Engineer: The target is a PLAT domain-containing protein from Miscanthus.

Target sequence: MTTSSSEARQRRLDGNDLAAAANNITTTTTTSANSICTYVIVVKSGSMQAAGTDARISVKFQAPVGRGALDIPDLEFWTRNNADPFERGSVDIFYGGNATCFDACRMRLESDGTGPYPGWYVESVFIQAIADSWMDEYSNLLEVNQWLAVDEPPYQLFAERDVCNPTRTGTGSGAGAAVMQWTAGRR

Starting minibinder: RREEALKRFLEKLSEKLGRPFKISSVEEVELDDPKFKDYIALLVELYDKKGKTPLPVILFIKKQ

Predicted starting complex, target first:
Amino acid sequence: MTTSSSEARQRRLDGNDLAAAANNITTTTTTSANSICTYVIVVKSGSMQAAGTDARISVKFQAPVGRGALDIPDLEFWTRNNADPFERGSVDIFYGGNATCFDACRMRLESDGTGPYPGWYVESVFIQAIADSWMDEYSNLLEVNQWLAVDEPPYQLFAERDVCNPTRTGTGSGAGAAVMQWTAGRR
Amino acid sequence: RREEALKRFLEKLSEKLGRPFKISSVEEVELDDPKFKDYIALLVELYDKKGKTPLPVILFIKKQ
């Protein structure tokens, strides 16, 4: 994980006598480019037969399209609550990924389809970015409800979900509806 | 108090999603990372009025 080539110090340099407009600078610096977060990911596997998997599970999270952020090539390498994750019906908590804080609202979840139990039914993924003082700034609940398997519909080893700009209509409960954002209630 | 923190969390989440959630279970979990030393981690399973599949989330409460 890396920030842009300038390490996001661009804002701090100048162009910015307006505030000494600490307001804007502070907000920009605090909320996105410079902070480091620990990420917590909660994954629920389905309870039906064969829902668990021994395959390698990878996941990538992004905010705004085209901005890479958190790429996890083997989620089992993160510290976790269960020694054997992705068992049938399990709730698995993974934590790690000390990386720039961002709103992880777009997800691509993949399985490599290997092993004696290659299919996986995943119900949901919750991800939270934990900064020192921003415990709930970026939380996303992504409902998946899909097989990642070559022999179960939809016959694909991946799922993508995007909740970056959910409309708060009744359809928001479809796939990937749950987004929690820090409210700017009072500054 | 855990009950108050859970209530506020549930209200905040329900407002954001436009739907009421109910808690089906709460379980304290231990996370092995120094960043969490001052926090209690609660694994919370939610369900909405449709009640089909519980949705697990995690909530951190400062110990003090």
């Amino acid at each position: 994980m890396t920030t842009s080539s300038s390490e996001a110090r661009q804002r701090r340099l100048d162009g910015n006598d307006l505030a000494a407009a600490a307001n804007n600078i502070t907000t920009t610096t605090t909320t996105s480019a410079n902070s480091i977060c620990t990420y917590v990911i909660v994954v629920k596997s389905g309870s039906m037969q064969a829902a668990g998997t021994d395959a390698r599970i990878s996941v990538k999270f992004q905010a705004p399209v085209g901005r890479g952020a958190l790429d996890i090539p083997d989620l089992e390498f993160w510290t976790r609550n269960n020694a054997d994750p992705f068992e049938r019906g399990s709730v698995d908590i993974f934590y790690g990924g000390n990386a720039t804080c961002f709103d992880a609202c777009r997800m691509r979840l993949e399985s490599d389809g290997t092993g004696p139990y290659p299919g996986w039914y995943v119900e949901s993924v919750f991800i939270q970015a934990i900064a020192d003082s921003w415990m709930d700034e970026y939380s996303n609940l992504l409902e998946v409800n899909q097989w990642l398997a070559v022999d179960e519909p939809p016959y694909q080893l991946f799922a993508e979900r995007d909740v970056c700009n959910p409309t708060r209509t009744g359809t928001g409960s479809g796939a990937g509806a749950a987004v929690m954002q820090w409210t700017a209630g009072r500054r | 108090r855990r009950e108050e923190a859970l209530k506020r969390f549930l209200e905040k989440l329900s407002e954001k999603l436009g739907r009421p959630f109910k808690i089906s279970s709460v379980e304290e979990v231990e996370l092995d990372d120094p960043k969490f030393k001052d926090y209690i981690a609660l694994l919370v399973e939610l369900y909405d009025k449709k009640g089909k599949t519980p949705l697990p989330v995690i909530l951190f409460i400062k110990k003090q």

Analyst: All structures and binding outcomes here are computed predictions, not measurements.

Engineer: Is a variant with tyrosine in place of Phe36, arginine in place of Leu55 and histidine in place of Phe60 an improvement over the starting binder, our template?

Analyst: No, it's a large predicted step backward. The original residues touch a mostly hydrophobic target surface, including Val40, Tyr95, Ile130 and Leu141. Polar replacements may suit it poorly, but without a reliable pose, none can be singled out.

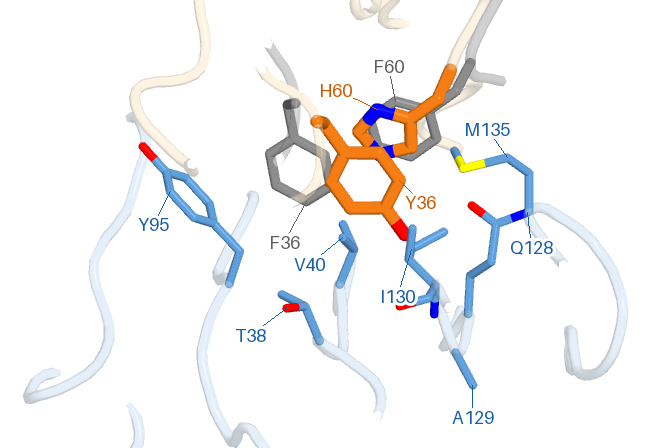
Histidine in place of Phe60 and tyrosine in place of Phe36, overlaid on the earlier pose, with old side chains gray, new ones orange and target residues, including Val40, Tyr95 and Ile130, blue. Here and below, any dashes link polar atoms that lie close in one sampled model; the text counts only contacts that most of the models share.

Engineer: Tighter or looser binding with threonine in place of Asp32, alanine in place of Pro54 and phenylalanine in place of Leu55?

Analyst: Neither, really, in the prediction. Binder loop position 32 loses its backbone hydrogen bond to target Tyr95, while Phe55 on strand 3 adds contact with target Ser124. The template stays.

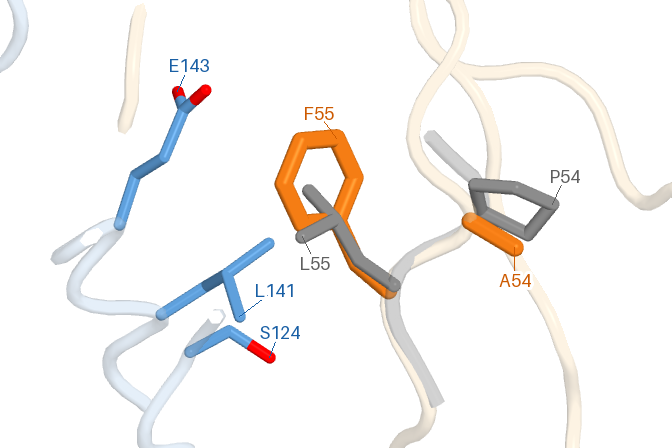
Phenylalanine in place of Leu55 and alanine in place of Pro54, with target Ser124, Leu141 and Glu143.

Engineer: Is the variant with proline in place of Lys16 a stronger or weaker binder?

Analyst: Neither, it's modelled about on par. This helix position trades a glancing contact with target Arg168 for packing against target Trp182 as the binder shifts.

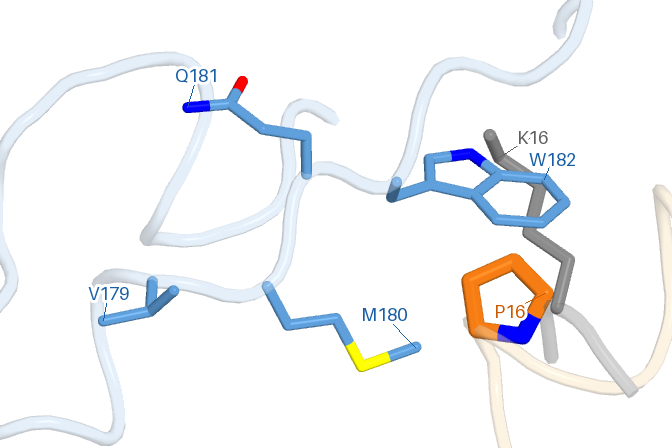
Proline in place of Lys16, with target Val179 through Trp182.

Engineer: Does tyrosine in place of Ile58 make the association less stable?

Analyst: Yes, it's predicted to be far less stable. Both side chains reach from strand 3 to target Val40, Val42, Ile93 and Phe126, but the pose moves. A bulky, hydroxyl-bearing ring probably fits this hydrophobic patch badly.

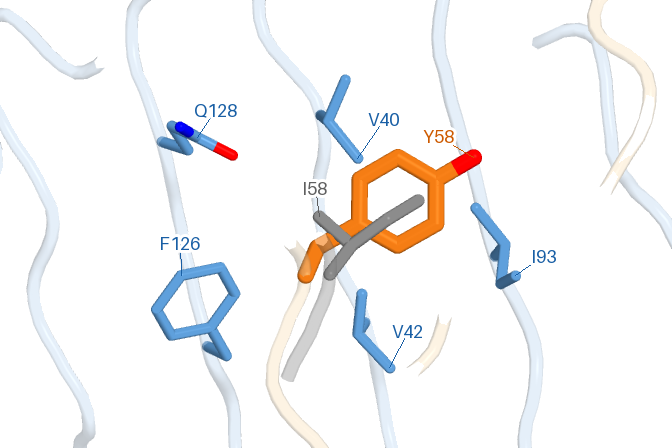
Tyrosine in place of Ile58, with target Val40, Val42, Ile93 and Phe126.

Engineer: Would leucine in place of Phe9, asparagine in place of Arg19 and leucine in place of Val57 mature affinity?

Analyst: No, they sharply erode predicted affinity. Of the original residues, only Val57 on strand 3 consistently touches the target, at Phe126. The variant can't be placed reliably, so contacts don't explain the loss.

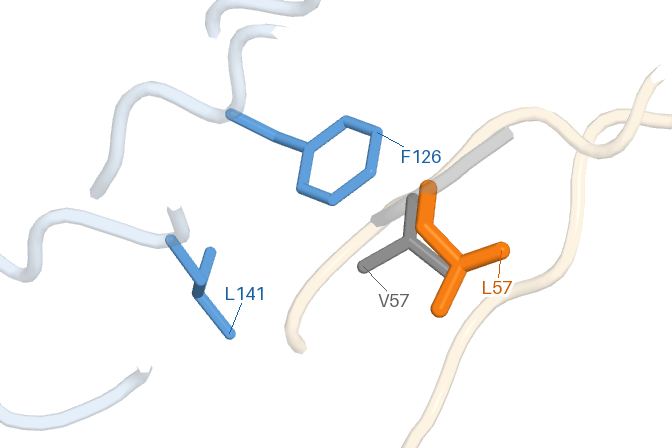
Leucine in place of Val57, overlaid on the earlier pose, with target Phe126 and Leu141.

Engineer: Is histidine in place of Pro56 an improvement?

Analyst: No, it's a predicted step backward. The strand 3 proline rests against target Val42, Lys44 and Val91, and histidine keeps only the latter two. Its ring may be too large or polar for this spot.

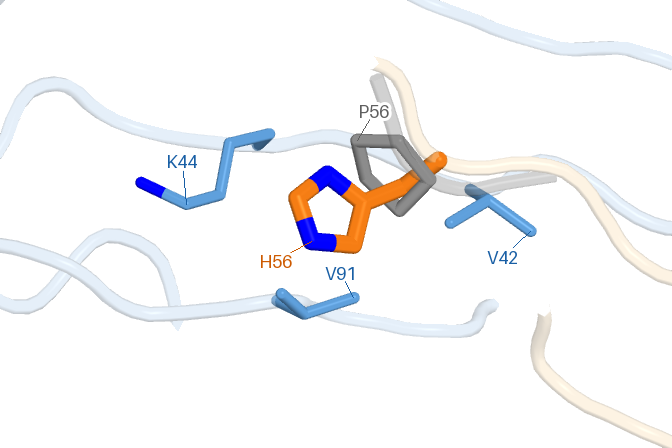
Histidine in place of Pro56, with target Val42, Lys44 and Val91.

Engineer: Tighter or looser with phenylalanine in place of Ile58?

Analyst: Looser, as modelled. The ring keeps isoleucine's partners, but the binder shifts, and its Asp32 loses the hydrogen bond to target Tyr95, although its Lys12 gains a salt bridge to target Asp136. Together with tyrosine, this suggests aromatic bulk fits poorly here.

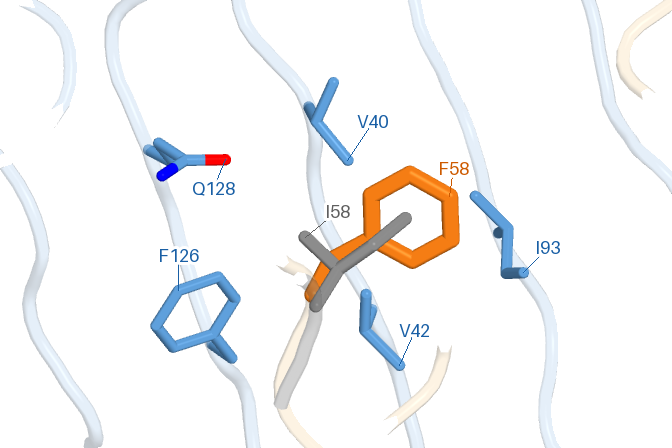
Phenylalanine in place of Ile58, with target Val40, Val42, Ile93 and Phe126.

Engineer: Is the binder stronger or weaker with asparagine in place of Leu31?

Analyst: Neither, it's predicted to roughly match the template. Both loop residues lie against target Tyr95, so that contact apparently tolerates a polar side chain.

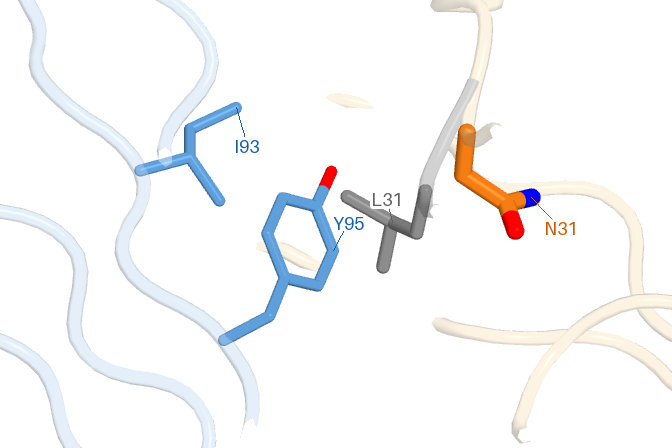
Asparagine in place of Leu31, with target Ile93 and Tyr95.

Engineer: Do arginine in place of Lys12, aspartate in place of Leu43 and isoleucine in place of Thr53 destabilize the association?

Analyst: Yes, computed stability falls steeply. Position 43 on strand 2 loses target Val91 and Ile93, loop position 53 loses target Glu123, and binder Ile58 loses some packing. A charge facing hydrophobic residues is a plausible cause, though it isn't isolated.

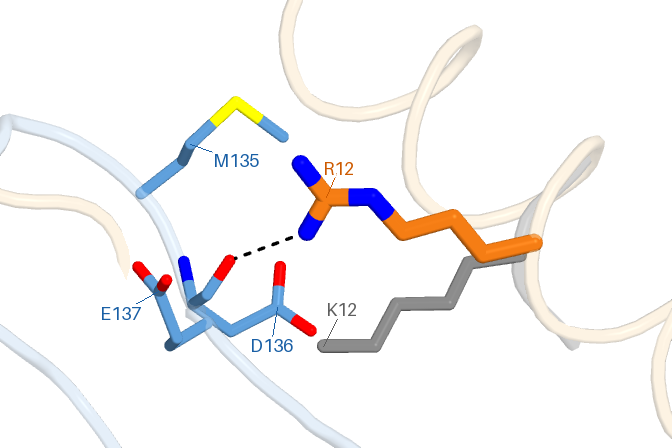
Arginine in place of Lys12, with target Met135, Asp136 and Glu137.

Engineer: Would asparagine in place of Leu55 count as affinity-maturing?

Analyst: No, expected affinity stays flat. Asparagine still touches target Leu141, adds target Ser124 and hydrogen-bonds to target Glu143. This mixed surface seems to accept either polar or hydrophobic partners.

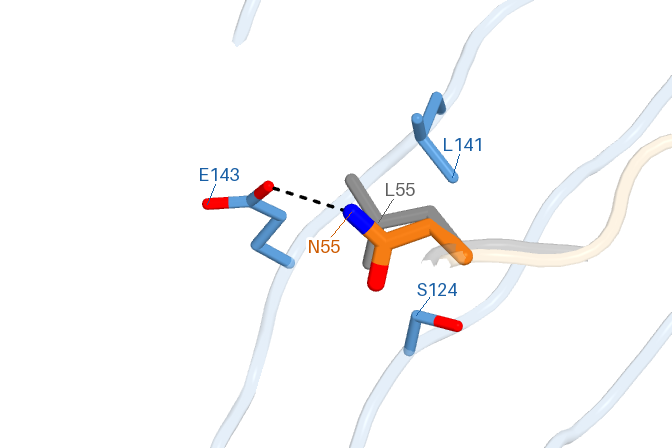
Asparagine in place of Leu55, with target Ser124, Leu141 and Glu143.

Engineer: Does histidine in place of Leu17 improve on the template?

Analyst: Yes, it's a predicted improvement. The helix leucine has no lasting target contact, whereas histidine meets target Asn140, Leu141 and Val163 and hydrogen-bonds to the Leu141 backbone. A ring that can both pack and bond probably anchors the helix. This becomes the template.

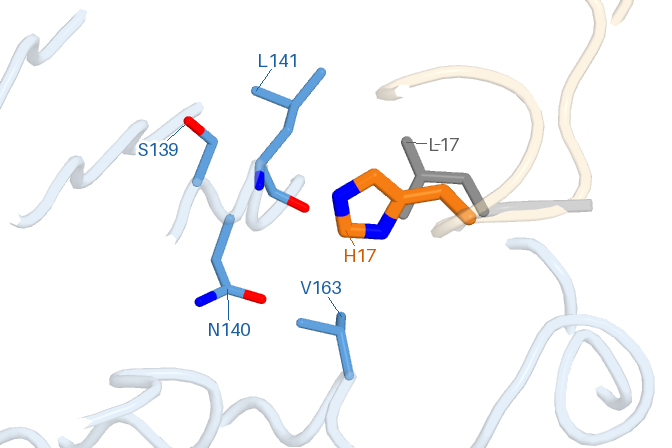
Histidine in place of Leu17, with target Asn140, Leu141 and Val163.

Engineer: Tighter or looser with arginine in place of Lys12, methionine in place of Leu43 and serine in place of Pro56?

Analyst: Much looser, by prediction. Arg12 forms a salt bridge with target Asp136 and Met43 broadens its packing, but Ser56 loses target Val42 and Lys44, and binder Leu13 and Leu31 lose contacts too. Those losses may outweigh the gains.

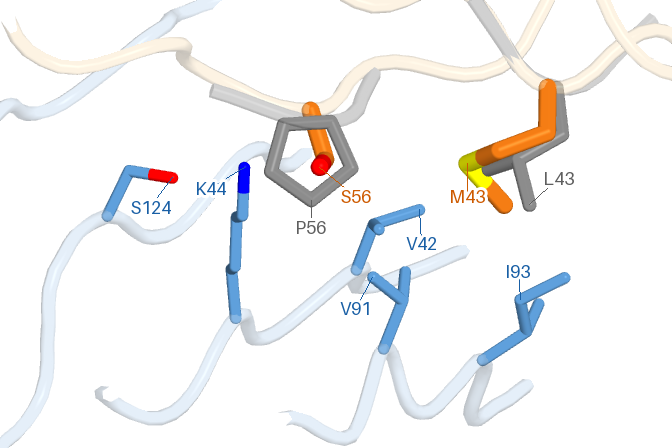
Serine in place of Pro56 and methionine in place of Leu43, with target Val42, Lys44, Val91 and Ile93.

Engineer: Stronger or weaker with arginine in place of Thr53, threonine in place of Pro54 and alanine in place of Val57?

Analyst: Stronger, as computed. In the loop, Thr54 hydrogen-bonds to target Lys44, where proline merely brushes target Glu123. Arg53 hardly engages, and Ala57 keeps target Phe126 while losing target Leu141. The new bonding may help, but credit can't be divided. All three enter the template.

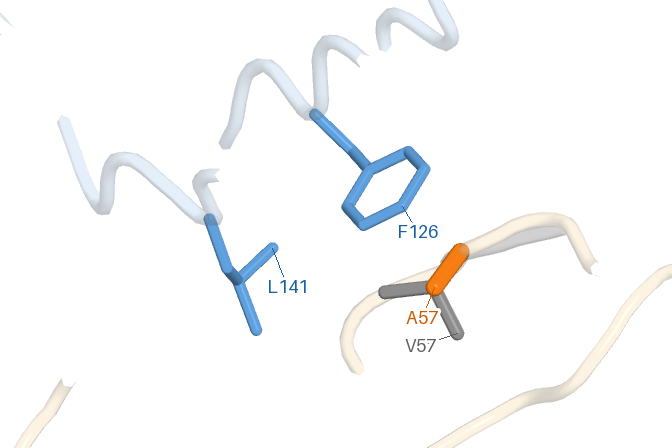
Alanine in place of Val57, with target Phe126 and Leu141.

Engineer: Do lysine in place of Asp33, arginine in place of Tyr39 and alanine in place of Pro56 make the association less stable?

Analyst: No, it's predicted to become more stable. Lys33 in the loop adds target Thr38, and position 39 on strand 2 moves from target Met135 to Trp134. Ala56 gives up target Val42 but gains a backbone hydrogen bond to target Ser124, perhaps because alanine has the amide hydrogen proline lacks. Their effects aren't separable, and all three carry forward.

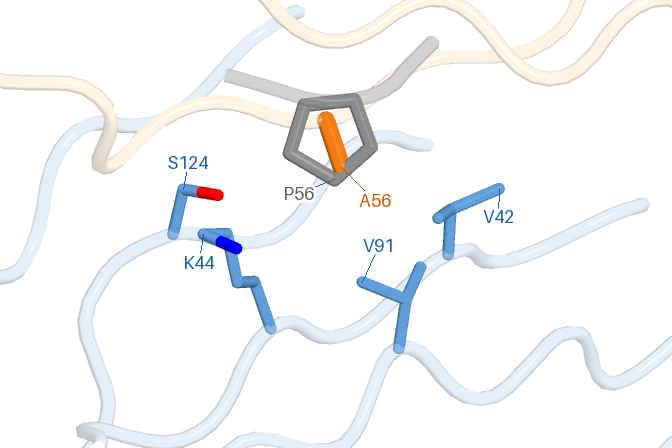
Alanine in place of Pro56, with target Lys44, Val91 and Ser124.

Engineer: Would lysine in place of Arg19 mature affinity?

Analyst: No, modelled affinity stays flat. Either loop residue forms a salt bridge with target Glu143, so either positive side chain seems to serve. The template keeps arginine.

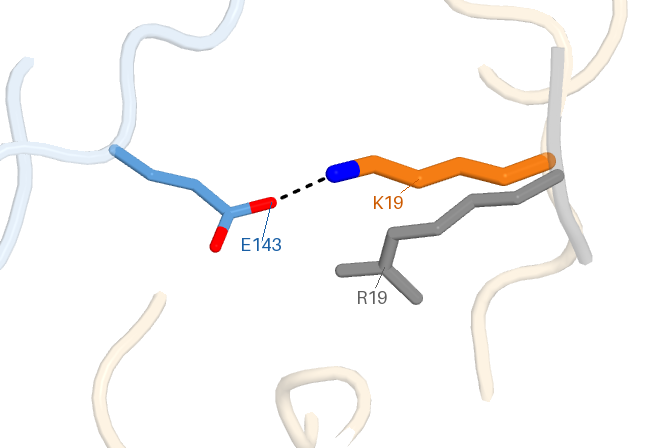
Lysine in place of Arg19, with target Glu143.

Engineer: Is a variant with glutamate in place of Lys12, glutamate in place of Ala56 and leucine in place of Phe60 an improvement?

Analyst: No, it's a large predicted step backward. Glu56 gains a salt bridge to target Lys44, but Leu60 on strand 3 loses target Val40 and Trp134, and binder Thr54 loses its backbone bond to target Ser124. Reduced packing may contribute, though no replacement is isolated.

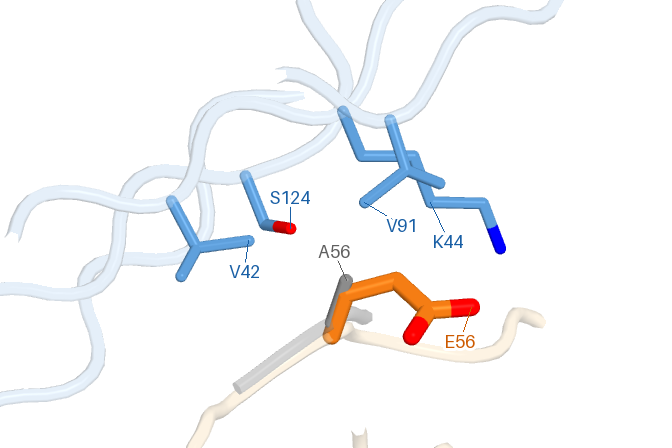
Glutamate in place of Ala56, with target Lys44, Val91 and Ser124.

Engineer: Which design comes out best?

Analyst: The template carrying His17, Lys33, Arg39, Arg53, Thr54, Ala56 and Ala57. It is predicted to bind far better than the start, with a confidently modelled interface.

Its sequence: RREEALKRFLEKLSEKHGRPFKISSVEEVELDKPKFKDRIALLVELYDKKGKRTLAAILFIKKQ

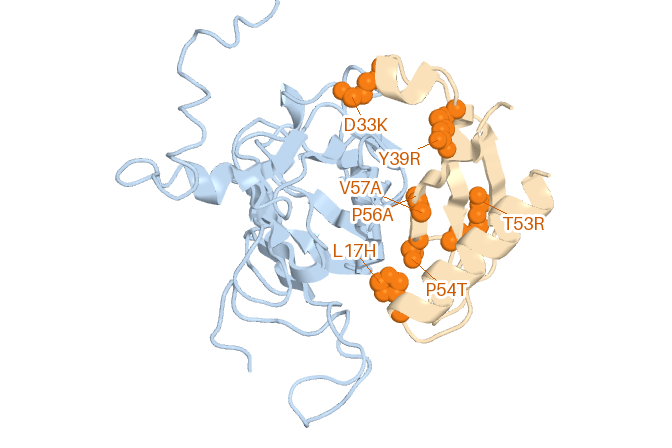
The final complex, with the target pale blue, the binder pale orange and changed side chains as orange spheres.

Engineer: What does this target want from a binder?

Analyst: The predictions favor hydrophobic cover for target Val40, Val42, Val91, Ile93 and Phe126, supplied by binder Phe36, Leu43, Ile58 and Phe60. Around that core, they favor histidine at binder position 17, the only gain traced to a single replacement. Binder Thr54 and a small Ala56 make backbone bonds to target Ser124, though each arrives with other replacements. Binder position 19 accepts arginine or lysine, and positions 31 and 55 tolerate asparagine.

They disfavor aromatic rings at binder position 58 and histidine at 56. Less certainly, since the evidence comes from combined replacements, they argue against aspartate at 43, serine or glutamate at 56, and giving up Phe60.